The target is exosome complex component Rrp42.

Target sequence: MEIEAYLRGDYTRGIVAQGKRADGRKFDEFRKIEIETGYVGSKAEGSAFVNLGGTKVLAGVKMDIGTPFPDRPDEGVMTVNSELRPMASPNFELGPPNEDSVELARVVDRGIRESGTIDTKKLSIQTDDGASKVWVVFVDMHVIDNCGNLIDAAGIAALSSLLDARMPRFEGGAIVRGEWEGKLPVTCAPVPCTFAKIGSQLVLDPTIDEEYAMNARLTVTTTDTINAMQKGGSGTLTEDDIKTAVDMAFKKSEDIRRLIKG

Starting nanobody, numbered sequentially along the chain: QWQLVESGGGLVQAGGSLRLSCTASGFTSRIDIMGWYRQTAGNEREWVAFIKYSGKAAYADSVKGRFTISRDNAKNTVYLQMNSLKPEDTAVYYCAAAALAEDSRWHWGQGTPVTVSS

All structures and binding changes described here are computational predictions, not experimental observations.

The first step, with the starting nanobody as the reference, is Lys56→His in CDR2, where the lysine forms a salt bridge with target Glu36. Bearing this replacement, the binder is predicted to bind the target far less strongly. The histidine cannot be placed reliably. Being shorter and mostly uncharged, it is probably a poor partner for the glutamate, and Lys56 stays.

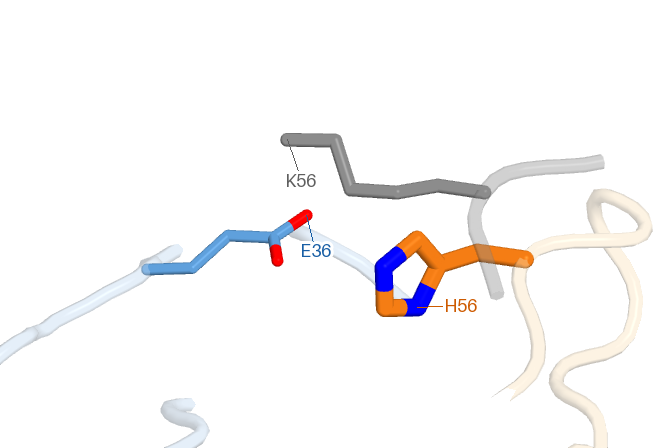
Binder Lys56→His beside target Glu36, with the old side chain in gray, the new one in orange and the target in blue. Only one of the repeated predictions is pictured each time, with dashes for its possible hydrogen bonds; the text goes by what most predictions agree on, which may be fewer bonds.

Lys52→Leu alters another CDR2 lysine, which pairs with target Glu36 and rests against target Tyr39. Its predicted effect is to reduce binding. Leucine keeps the Tyr39 contact but cannot form the salt bridge, the binder shifts, and binder Trp106 loses a backbone hydrogen bond to target Glu83. The charge pair may help position this version of the binder, and the reference is unchanged.

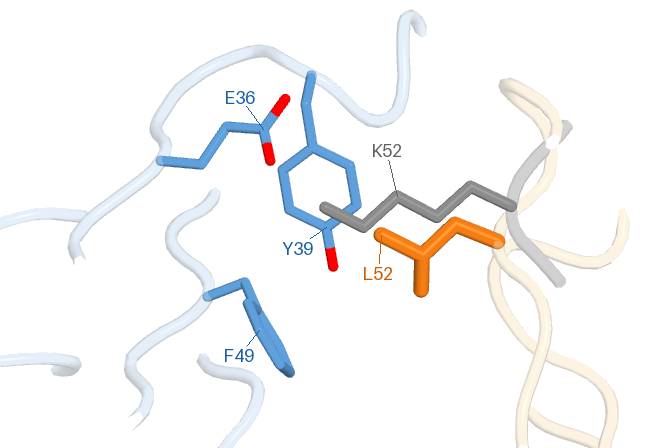
Binder Lys52→Leu with target Glu36, Tyr39 and Phe49.

In CDR3, Ser104→Thr replaces a serine that hydrogen-bonds to target Asp140 and, through its backbone, to target His142. For the binder carrying it, the modelled association is disfavored relative to the reference. The threonine's position is uncertain, but its extra methyl group may fit poorly at this polar contact. Ser104 is retained.

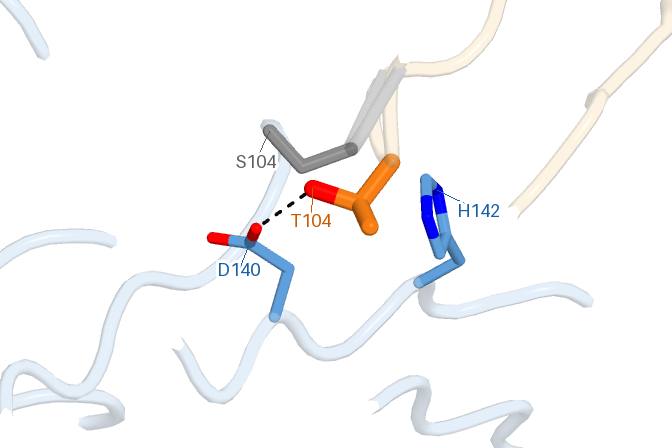
Binder Ser104→Thr with target Asp140 and His142.

Arg30→Pro removes a CDR1 arginine that lies against target Gly41 and hydrogen-bonds to the target backbone at Val40 and Gly41. The predicted outcome, with the reference as the point of comparison, is a gain. Proline gives up those bonds and sits against target Gly41 and Lys43. Binder Tyr53 now meets Gly41 too, while binder Trp106 reaches target Pro86 and loses its bond to target Glu83. A stiffer loop, or less positive charge near Lys43, may account for the gain. This variant becomes the reference.

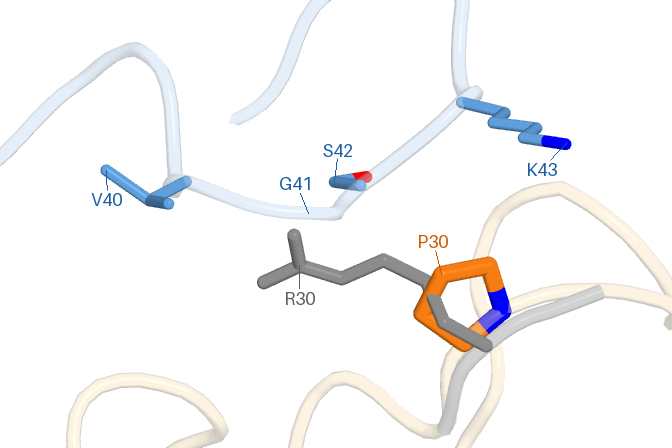
Binder Arg30→Pro with target Val40, Gly41, Ser42 and Lys43.

The next step is Ala58→Asp, at a CDR2 position with no persistent target contact. With this replacement, the binder is expected to bind more strongly. The aspartate only grazes target Asn51 and Lys56, so the benefit may come from attraction to that lysine's positive charge, which needs no close packing. Asp58 joins Pro30 in the reference.

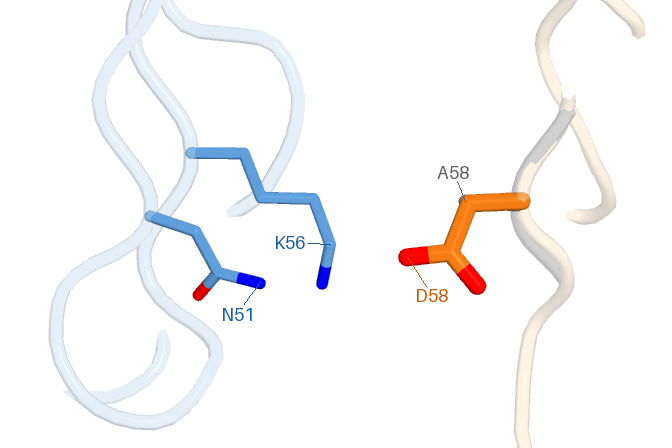
Binder Ala58→Asp with target Asn51 and Lys56.

Leu100→Tyr changes a CDR3 leucine that lies on the target strand at Leu58, Ala59 and Gly60. What it does, in the prediction, is reduce binding sharply. Tyrosine instead contacts target Val40 and His142, and its backbone bonds to target Lys62. The binder moves, and its Ile33 and Trp106 lose contacts. The ring is probably too bulky for the leucine's place, and Leu100 stays.

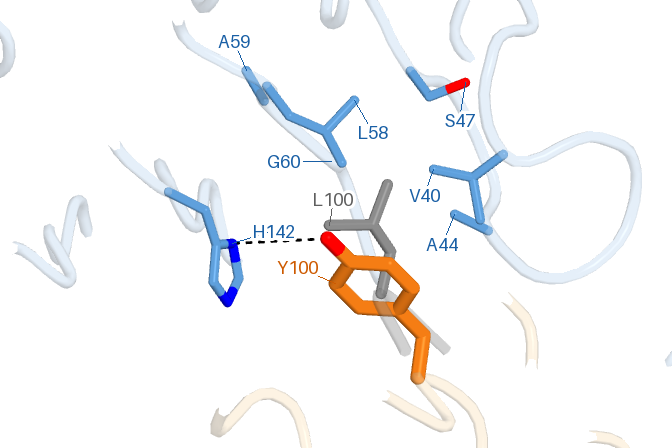
Binder Leu100→Tyr with target residues including Val40, Leu58, Ala59, Gly60 and His142.

Asp58→Ser replaces the aspartate that lightly contacts target Asn51 and Lys56. For this variant, the computed association is strongly disfavored relative to the reference. Serine still brushes target Lys56, but binder Ile33, Phe50 and Leu100 each lose a packing contact. A small polar group apparently cannot stand in for the negative charge, and Asp58 is kept.

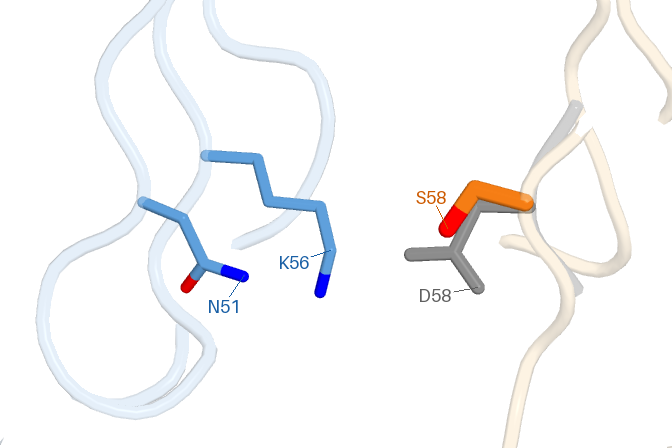
Binder Asp58→Ser with target Asn51 and Lys56.

Ala98→Tyr enlarges a CDR3 residue that sits against target His142. Compared with the reference, the predicted outcome is a loss. Tyrosine reaches target Val40 and Leu58 as well as His142, but the binder settles differently. Despite some new contacts elsewhere, binder Pro30 leaves target Lys43, and binder Ile33 leaves target Leu58 and Ile144. The ring seems to displace existing packing and is not carried forward.

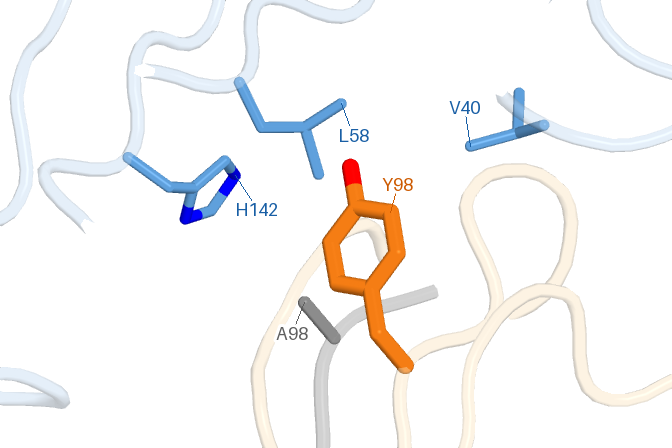
Binder Ala98→Tyr with target Val40, Leu58 and His142.

In CDR1, Pro30→Tyr exchanges the proline resting on target Lys43. Bearing the tyrosine, the binder is predicted to bind less strongly. The new residue contacts target Gly41 rather than Lys43. Tyrosine is also uncharged, which suggests that proline contributes through its shape or rigidity, beyond removing the original arginine's charge. Pro30 remains.

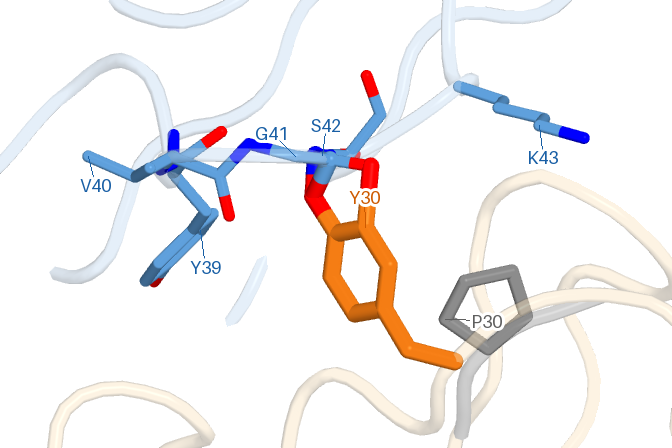
Binder Pro30→Tyr with the target segment from Tyr39 to Lys43.

Asp58→Asn turns the carboxylate near target Asn51 and Lys56 into an amide. Its modelled effect is to reduce binding greatly. Asparagine makes no lasting target contact, although binder Asp32 gains a bond to the backbone of target Ser42 and binder Arg45 meets target Ala88. Because asparagine closely matches aspartate in size, charge is again the likely explanation. The reference keeps Asp58.

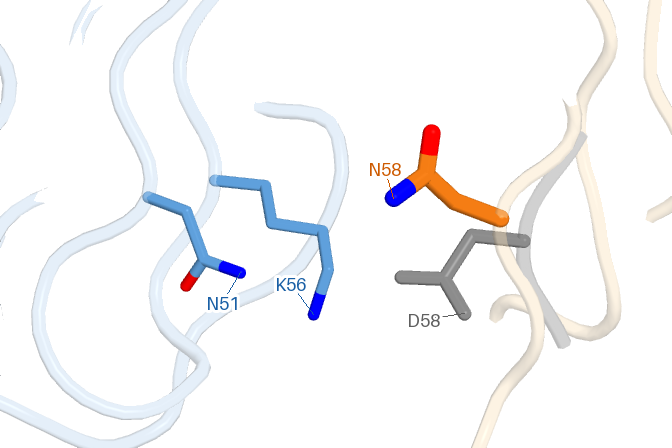
Binder Asp58→Asn with target Asn51 and Lys56.

Asp103→Asn makes the same chemical change in CDR3, where the aspartate has only marginal contact with target His142. For the binder carrying it, the predicted association is on par with the reference. Asparagine is equally peripheral, and binder Trp106 adds a contact with target Arg85. This charge appears to matter little, and the replacement is not adopted.

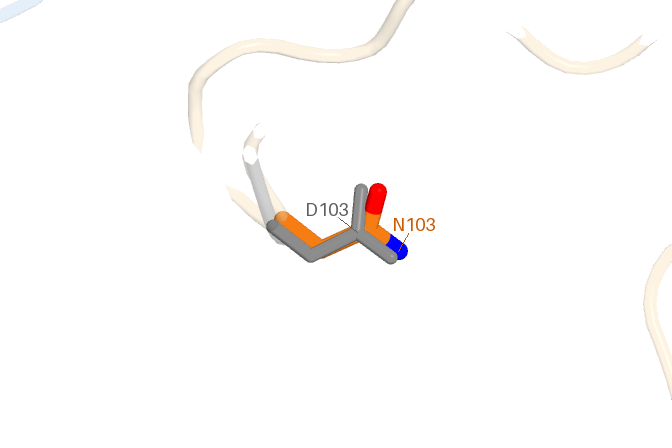
Binder Asp103→Asn, with no target residue near enough to be drawn.

Ala101→Arg lengthens a CDR3 residue that touches target Lys43. Set against the reference, the computed outcome is essentially neutral. Arginine lies along target Lys43 and Lys62, forms a salt bridge with target Glu45 and bonds to the backbone of target Met63, but it also approaches target Arg177. Repulsion and the cost of ordering a long side chain may cancel the new interactions. Ala101 stays.

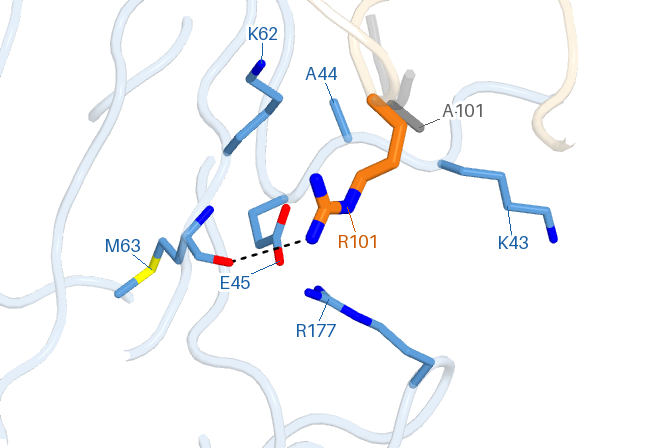
Binder Ala101→Arg with target Lys43, Ala44, Glu45, Lys62, Met63 and Arg177.

Ala98→Thr puts a branched side chain where alanine meets target His142. With this replacement, the binder is expected to bind less strongly. Threonine only skims target Leu58 and His142. Binder Lys56 loses its salt bridge to target Glu36, and binder Trp106 its bond to the backbone of target Val143. Even modest added bulk may unsettle the interface, and the reference stands.

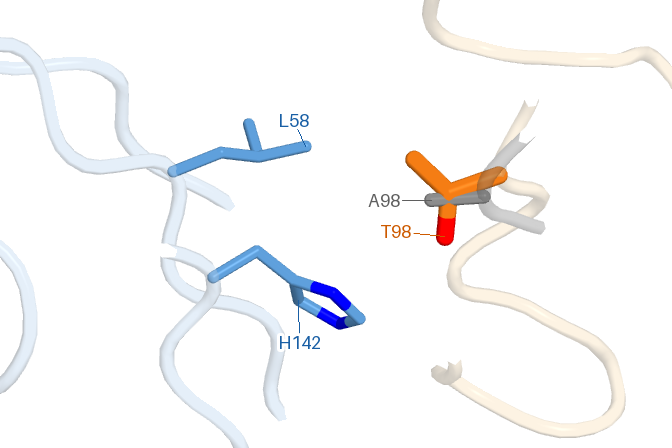
Binder Ala98→Thr with target Leu58 and His142.

Ile33→Tyr replaces a CDR1 isoleucine lodged against target Leu58 and Ile144. What this does is lower the predicted binding. Tyrosine hydrogen-bonds to target Tyr39 and contacts target Phe49 and Leu58, but no longer Ile144. Binder Leu100 loses target Ala59 and Gly60, and binder Trp106 its bond to target Val143. The disturbance to CDR3 probably outweighs the new contacts, and Ile33 is retained.

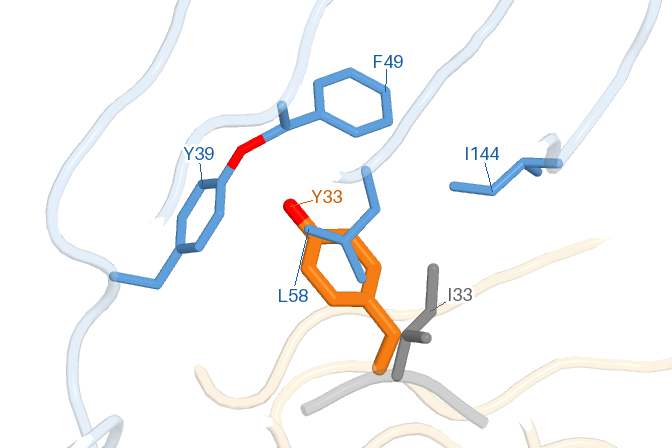
Binder Ile33→Tyr with target Tyr39, Phe49, Leu58 and Ile144.

Lys52→Leu recurs, now in a reference containing Pro30 and Asp58, where the lysine pairs with target Glu36 and lies against target Tyr39 and Phe49. For this variant, the modelled association is favored over the reference. Leucine has no stable target contact, while binder Lys56 gains one with target Phe49. The contacts do not clearly explain the reversal from the second step, although the intervening replacements may have made the salt bridge dispensable. Leu52 enters the reference.

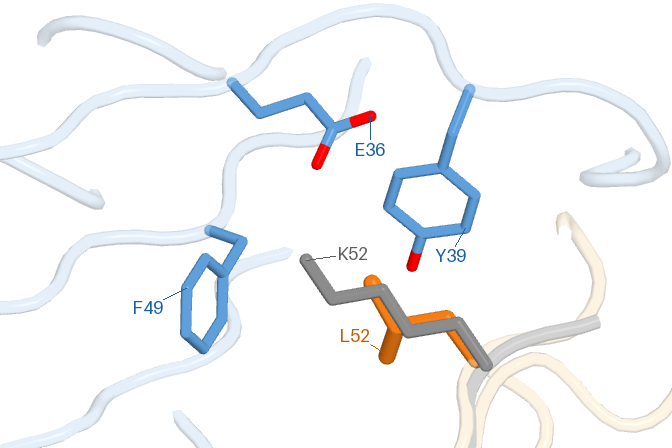
Binder Lys52→Leu with target Glu36, Tyr39 and Phe49.

Ala98→Ile introduces a larger nonpolar side chain where alanine now only brushes target His142. Relative to the reference, the predicted outcome is a loss. Isoleucine fits against target Leu58 and His142, and binder Ser104 gains hydrogen bonds to target Asp140 and His142. However, binder Trp106 loses both its contact with His142 and its bond to target Val143. As with tyrosine and threonine, added bulk seems to cost neighboring contacts, and Ala98 stays.

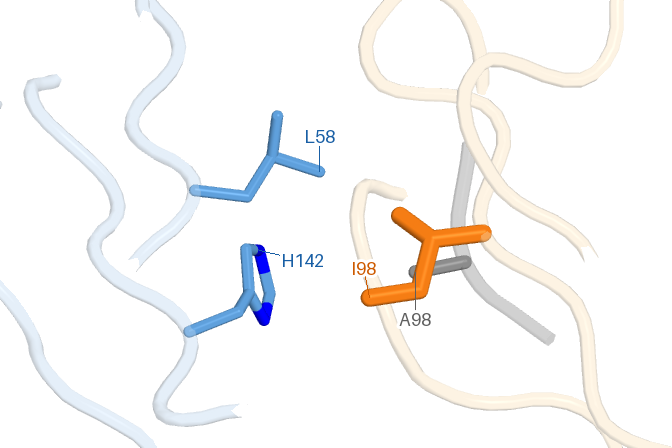
Binder Ala98→Ile with target Leu58 and His142.

The best design carries Arg30→Pro, Lys52→Leu and Ala58→Asp. Its interface is modelled with confidence, and it is predicted to bind far more strongly than the starting nanobody.

Final sequence: QWQLVESGGGLVQAGGSLRLSCTASGFTSPIDIMGWYRQTAGNEREWVAFILYSGKADYADSVKGRFTISRDNAKNTVYLQMNSLKPEDTAVYYCAAAALAEDSRWHWGQGTPVTVSS

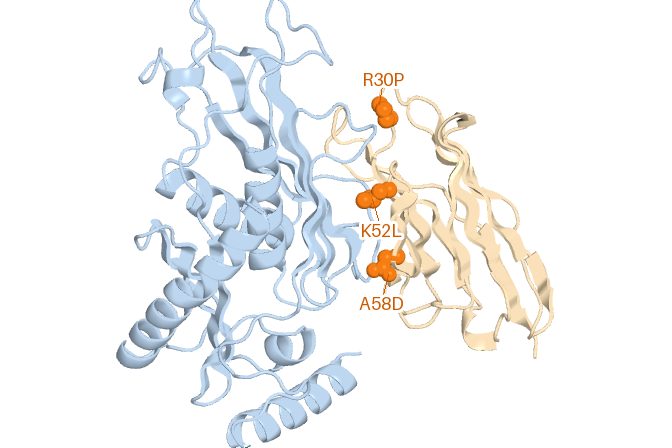
The final complex, with the target in pale blue, the binder in pale orange and the side chains that differ from the start as orange spheres.

Against Rrp42, the predictions favor a binder that covers the target strands with closely fitting nonpolar side chains. Aliphatic Ile33 and Leu100 of the binder share target Leu58, while its aromatic Trp47, Phe50 and Trp106 surround target Ile144. Hydrogen bonds link binder Asp32, Tyr37, Ser104 and Trp106 to target Ser42, Ile144, His142 and Val143, respectively. The favored binder also has proline at position 30, lysine at 56 facing target Glu36, a negative charge at 58 near target Lys56, and small residues at 98 and 104.

The predictions disfavor tyrosine at binder positions 30, 33 and 100, enlarging Ala98 or Ser104, histidine at 56, and neutralizing Asp58. Leucine at 52 is favored in the design containing Pro30 and Asp58 but not in the starting one, and the replacements tried at 101 and 103 make little difference. Overall, preserving the packing of binder Ile33, Leu100 and Trp106 is favored over adding contacts with larger side chains.